# Designing a nanobody against the DnaJ 1 J domain

The target is the J domain of chaperone protein DnaJ 1 from Streptomyces coelicolor.

Target sequence: DYYKVLGVPKDATEAEIKKAYRKLARENHPDANKGNVKAEERFKEISEANDILGDPKKRKEYDEAR

Starting nanobody, numbered sequentially along the chain: EVQLVESGGGLVQPGGSLTLSCAASGFTVSSSNMAWYRQAPGKKRELVAAIDTGGETDYMDSVKGRFTISRDNAKNSVYLQMNSLRAEDTAVYYCAREIEFPSFTLSWGQGTLVTVSS

All structures and outcomes here are computed predictions, and none has been checked by experiment.

1. Does binding to the target weaken after F101Q+L106Y in the binder's CDR3 loop? Result: No, it is predicted to strengthen greatly. F101 has no stable contact, while Q101 grazes target Y21 and N50. Y106 rests against target H29 as the leucine does, but offers an aromatic ring, which may suit the histidine better. Binder framework residue R45 also gains contact with target A32. This round alone cannot divide the credit, and both changes enter the template, the best design so far, on which each round builds.

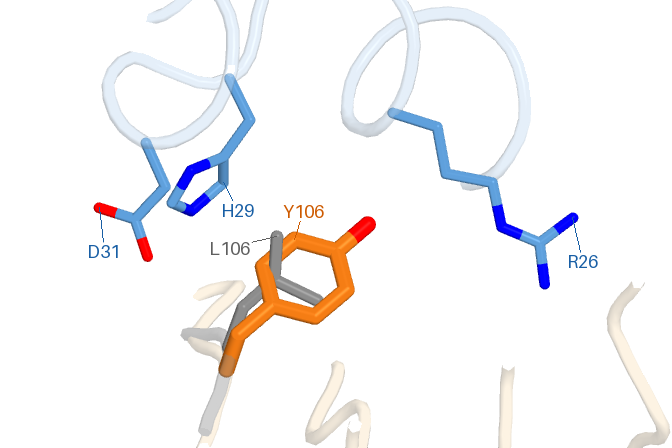
L106Y near target R26, H29 and D31, with the old side chain gray, the new one orange and target residues blue. Here and below, any dashes link polar atoms that lie close in one sampled model; the text goes by what most predictions agree on, which may be fewer bonds.

2. True or false: the CDR3 variant E100R+Y106N binds less tightly than the template. Result: True, far less tightly in the prediction. In the template, E100 forms a salt bridge with target R22 and Y106 lies against target H29. The variant cannot be placed reliably on the target. Like charges meeting at R22, loss of the ring beside H29, or both could be responsible.

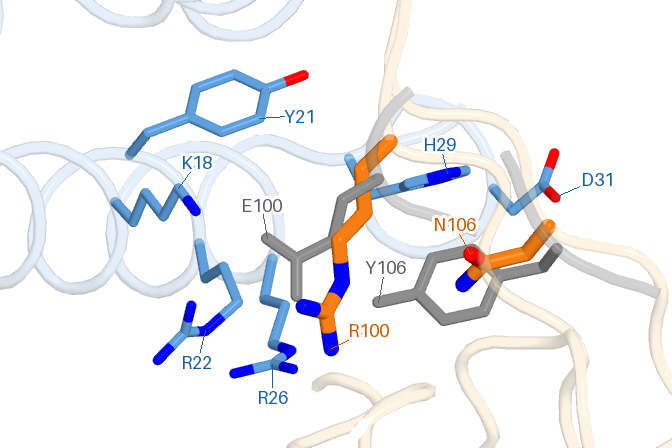
E100R+Y106N with target K18, Y21, R22, R26, H29 and D31.

3. Is E98M, in CDR3, an upgrade? Result: No, a large predicted downgrade. E98 both leans on target R26 and forms a salt bridge with it, whereas M98 yields no dependable model of the complex. Methionine is similarly long but uncharged, which suggests that the charge matters.

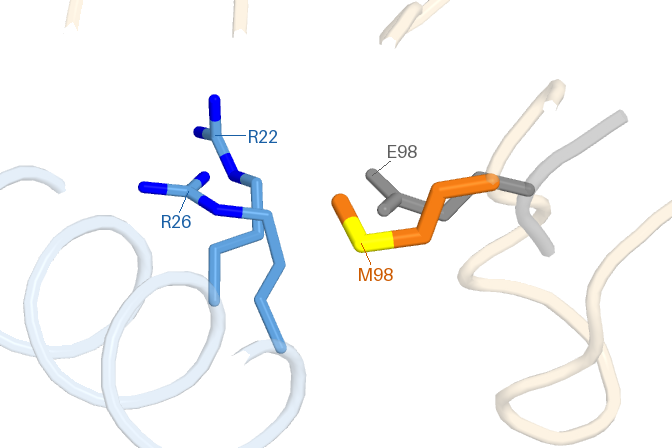
E98M beside target R22 and R26.

4. Does binding fall after P102V in CDR3? Result: Yes, predicted binding falls sharply. P102 has no lasting contact with the target, and the variant's placement is uncertain, so contacts do not explain the loss. Proline restricts the backbone and may hold the loop in a useful shape.

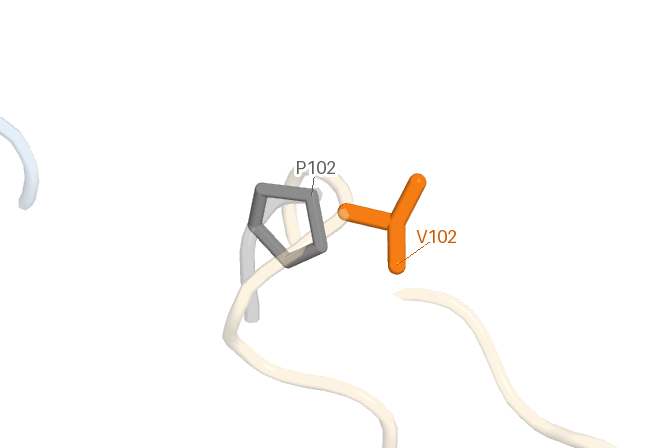
P102V, with no target residue near enough to draw.

5. True or false: E98G+Q101H in CDR3 loosens the template's hold. Result: True, the modelled hold is much looser. Glycine removes the salt bridge and packing that E98 makes with target R26, while histidine replaces a glutamine that only skims target Y21 and N50. No convincing complex emerges. Round 3 makes the lost acid a likely cause, though H101 may contribute.

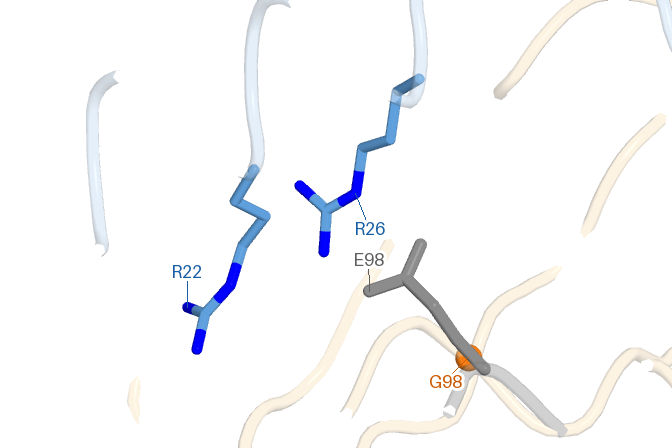
E98G overlaid on the template's pose, with target R22 and R26.

6. Is D52L, in CDR2, an upgrade? Result: Yes, a predicted upgrade. D52 forms a salt bridge with target R22, and L52 instead nestles against that residue. Binder E100, already paired with R22 by charge, now adds packing there too. Arginine has a hydrocarbon stem beneath its charged tip, so a nonpolar neighbor may serve it better than a second acid. L52 joins the template.

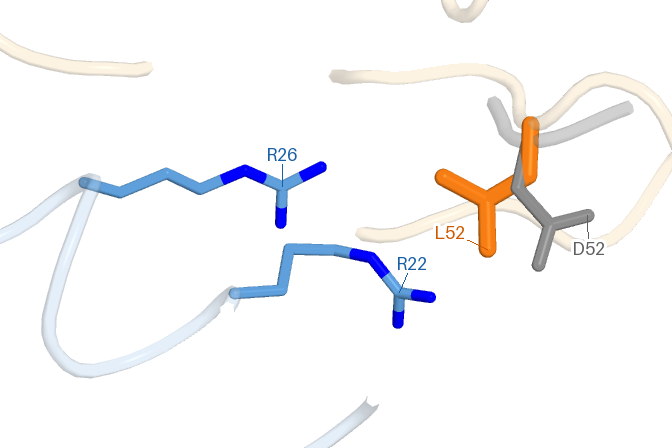
D52L beside target R22 and R26.

7. Does binding drop after E100D+S103I in CDR3? Result: Yes, it is predicted to drop steeply. E100's salt bridge and packing with target R22 give way to a backbone hydrogen bond between D100 and target Y21. Unlike S103, which has no regular partner, I103 meets target F43. Binder F104 gains a backbone hydrogen bond to target Y21 and binder Y106 reaches target D31, while binder R45 leaves target A32. The new contacts apparently cannot repay the losses, perhaps chiefly because the shorter acid misses R22.

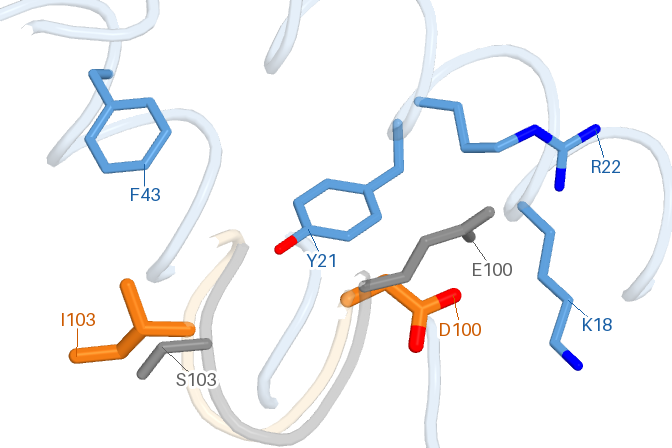
E100D+S103I with target K18, Y21, R22 and F43.

8. True or false: the CDR3 variant T105Q+Y106A binds less tightly than the template. Result: True, its computed binding is far weaker. T105 brushes target H29 and Y106 sits against it, but the variant has no trustworthy bound arrangement. Trimming the ring to a methyl group is a plausible cause, although the two changes are not separated.

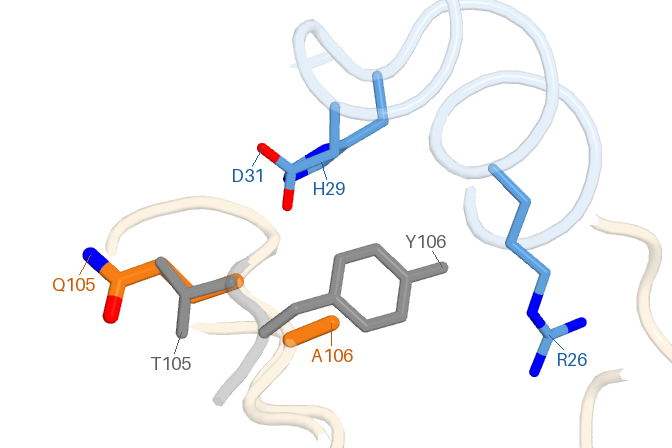
T105Q+Y106A with target R26, H29 and D31.

9. Is N33Q+P102N an upgrade? Result: No, a severe downgrade in the model. Binder N33, in CDR1, makes only glancing contact with target R22, and P102, in CDR3, makes none that persists. The variant's position is unresolved, so contacts say little. As in round 4, losing proline may disturb the loop, but the longer Q33 could also matter.

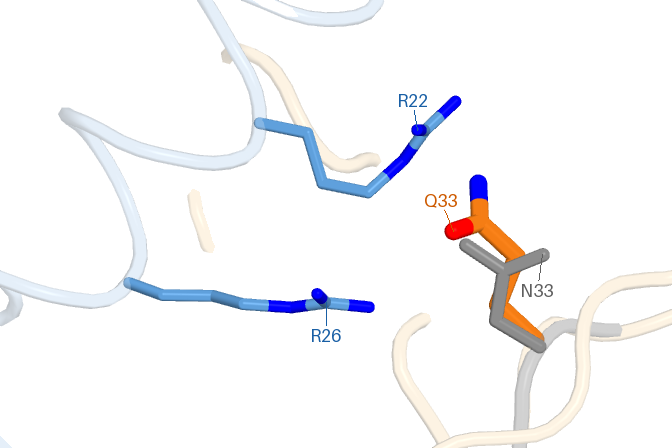
N33Q overlaid on the template's pose, with target R22 and R26.

10. Does binding weaken after E98P in CDR3? Result: Yes, it is expected to weaken greatly. Proline cannot replace E98's salt bridge with target R26, and no reliable complex is found. It may also bend the backbone, but the missing negative charge is what it shares with methionine and glycine here.

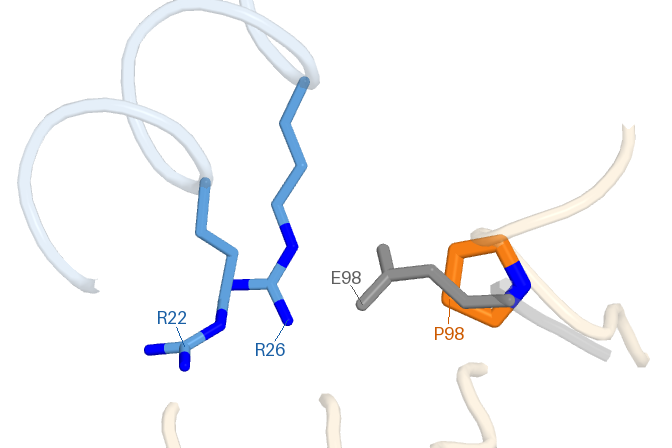
E98P overlaid on the template's pose, with target R22 and R26.

11. True or false: L52R+E100G binds less tightly than the template. Result: True, by a wide predicted margin. L52 in CDR2 and E100 in CDR3 both press against target R22, with E100 supplying the salt bridge. The variant finds no clear seat, possibly because it removes that acid while placing a positive charge beside the target's arginine.

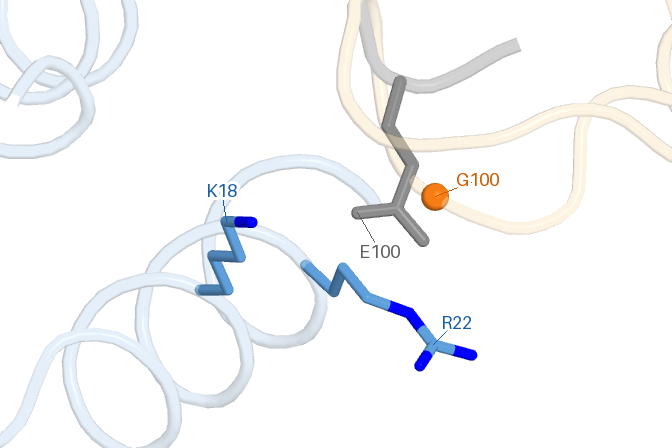
E100G beside target K18 and R22.

12. Is S103T, in CDR3, an upgrade? Result: No, more of a sidegrade, with predicted binding about level. Neither serine nor threonine engages the target consistently, so the extra methyl group seems to have little to act on. The template keeps S103.

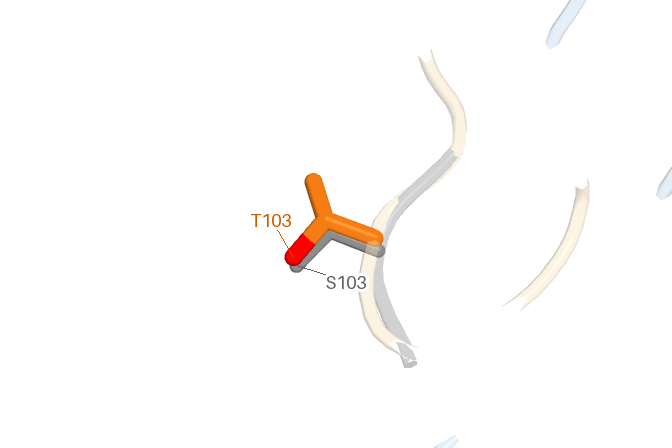
S103T, with no target residue near enough to draw.

13. Does binding go down after A50Q in CDR2? Result: Yes, modelled binding goes a long way down. A50 just reaches target R26, and the glutamine variant cannot be positioned with confidence. A larger side chain may crowd the place where binder D58 and E98 hold that arginine.

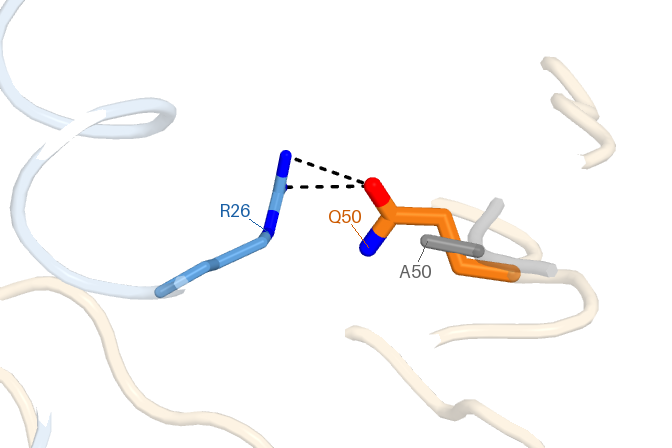
A50Q beside target R26.

14. True or false: E98R in CDR3 weakens the template's grip. Result: True, the predicted grip is far weaker. The acid that pairs with target R26 becomes a positive residue likely to repel it, and the model settles on no firm arrangement. Methionine, glycine, proline and arginine all point toward a need for negative charge here.

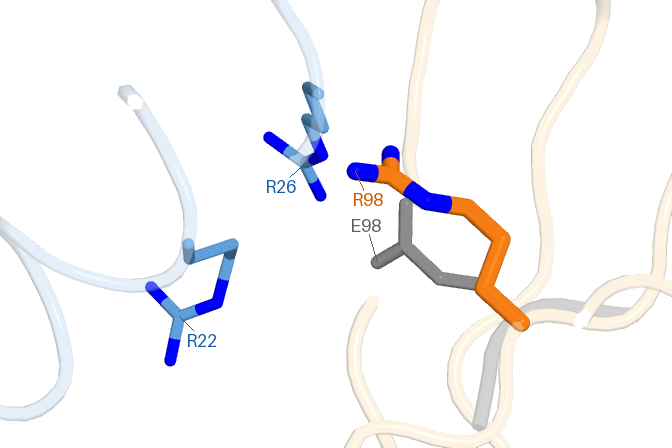
E98R overlaid on the template's pose, with target R22 and R26.

15. Is D58Y, in CDR2, an upgrade? Result: No, a major computed downgrade. D58 forms a salt bridge with target R26, while Y58 leaves the binding mode uncertain. In contrast to target R22 in round 6, R26 may need both of its acids, although tyrosine's bulk could also be the problem.

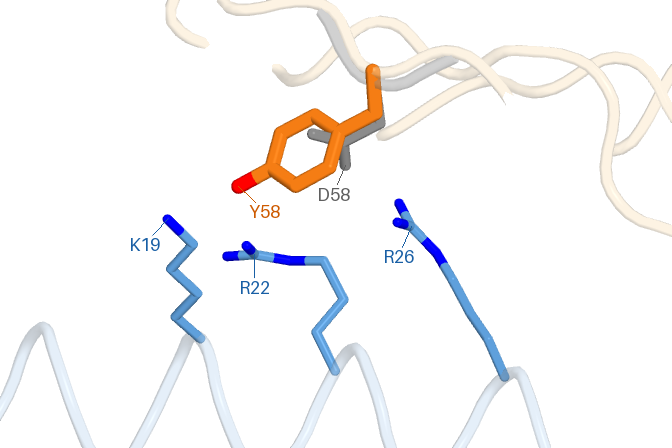
D58Y overlaid on the template's pose, with target K19, R22 and R26.

16. Does binding decline after Y106L, which restores the starting residue at this CDR3 position? Result: Yes, predicted binding declines heavily. Leucine still lies against target H29, but binder R45 loses target A32. Binder Y37 gains contact with target R26, and binder E100 and F104 gain backbone hydrogen bonds to target Y21, so the contacts alone do not account for the decline. This single change does isolate the value of Y106, suggesting that it contributes much of the gain in round 1.

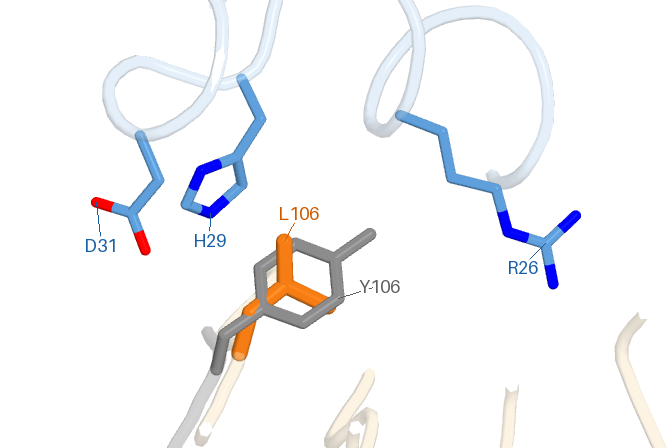
Y106L near target R26, H29 and D31.

The best design overall is the template from round 6, carrying D52L+F101Q+L106Y. Its interface is modelled with confidence, and it is predicted to bind far better than the starting nanobody.

Final sequence: EVQLVESGGGLVQPGGSLTLSCAASGFTVSSSNMAWYRQAPGKKRELVAAILTGGETDYMDSVKGRFTISRDNAKNSVYLQMNSLRAEDTAVYYCAREIEQPSFTYSWGQGTLVTVSS

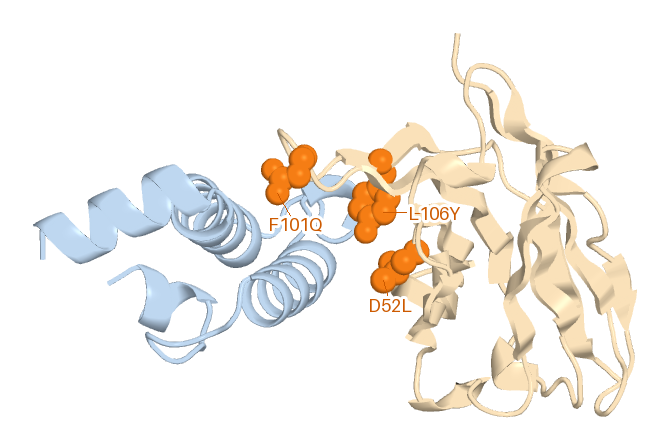
The whole final complex, with the target pale blue, the binder pale orange and the side chains of D52L+F101Q+L106Y as orange spheres.

The predictions favor a binder built around two arginines on a target helix. Target R26 is best served by acids at binder positions 58 and 98, with framework L47 packed alongside and a small residue at 50. Target R22 is best served by a mixed pair, glutamate at binder position 100 for charge and leucine at 52 for nonpolar contact.

Aromatic side chains carry most of the remaining modelled interface. Binder F104 lies against target Y21, R22, A25, R26, H29 and F43, and binder W108 packs against and hydrogen-bonds to target D31, though neither is varied in any round. At binder position 106, beside target H29, tyrosine is favored over leucine, and in the final design binder R45 also meets target A32.

The predictions argue against removing the acids at binder positions 58 and 98, enlarging A50, or giving up the Y106 ring. Replacing E100 also looks risky, though it is only tried alongside other changes. Binder P102 is worth keeping despite its lack of stable contact, probably for the shape it gives CDR3, while position 103 accepts either serine or threonine.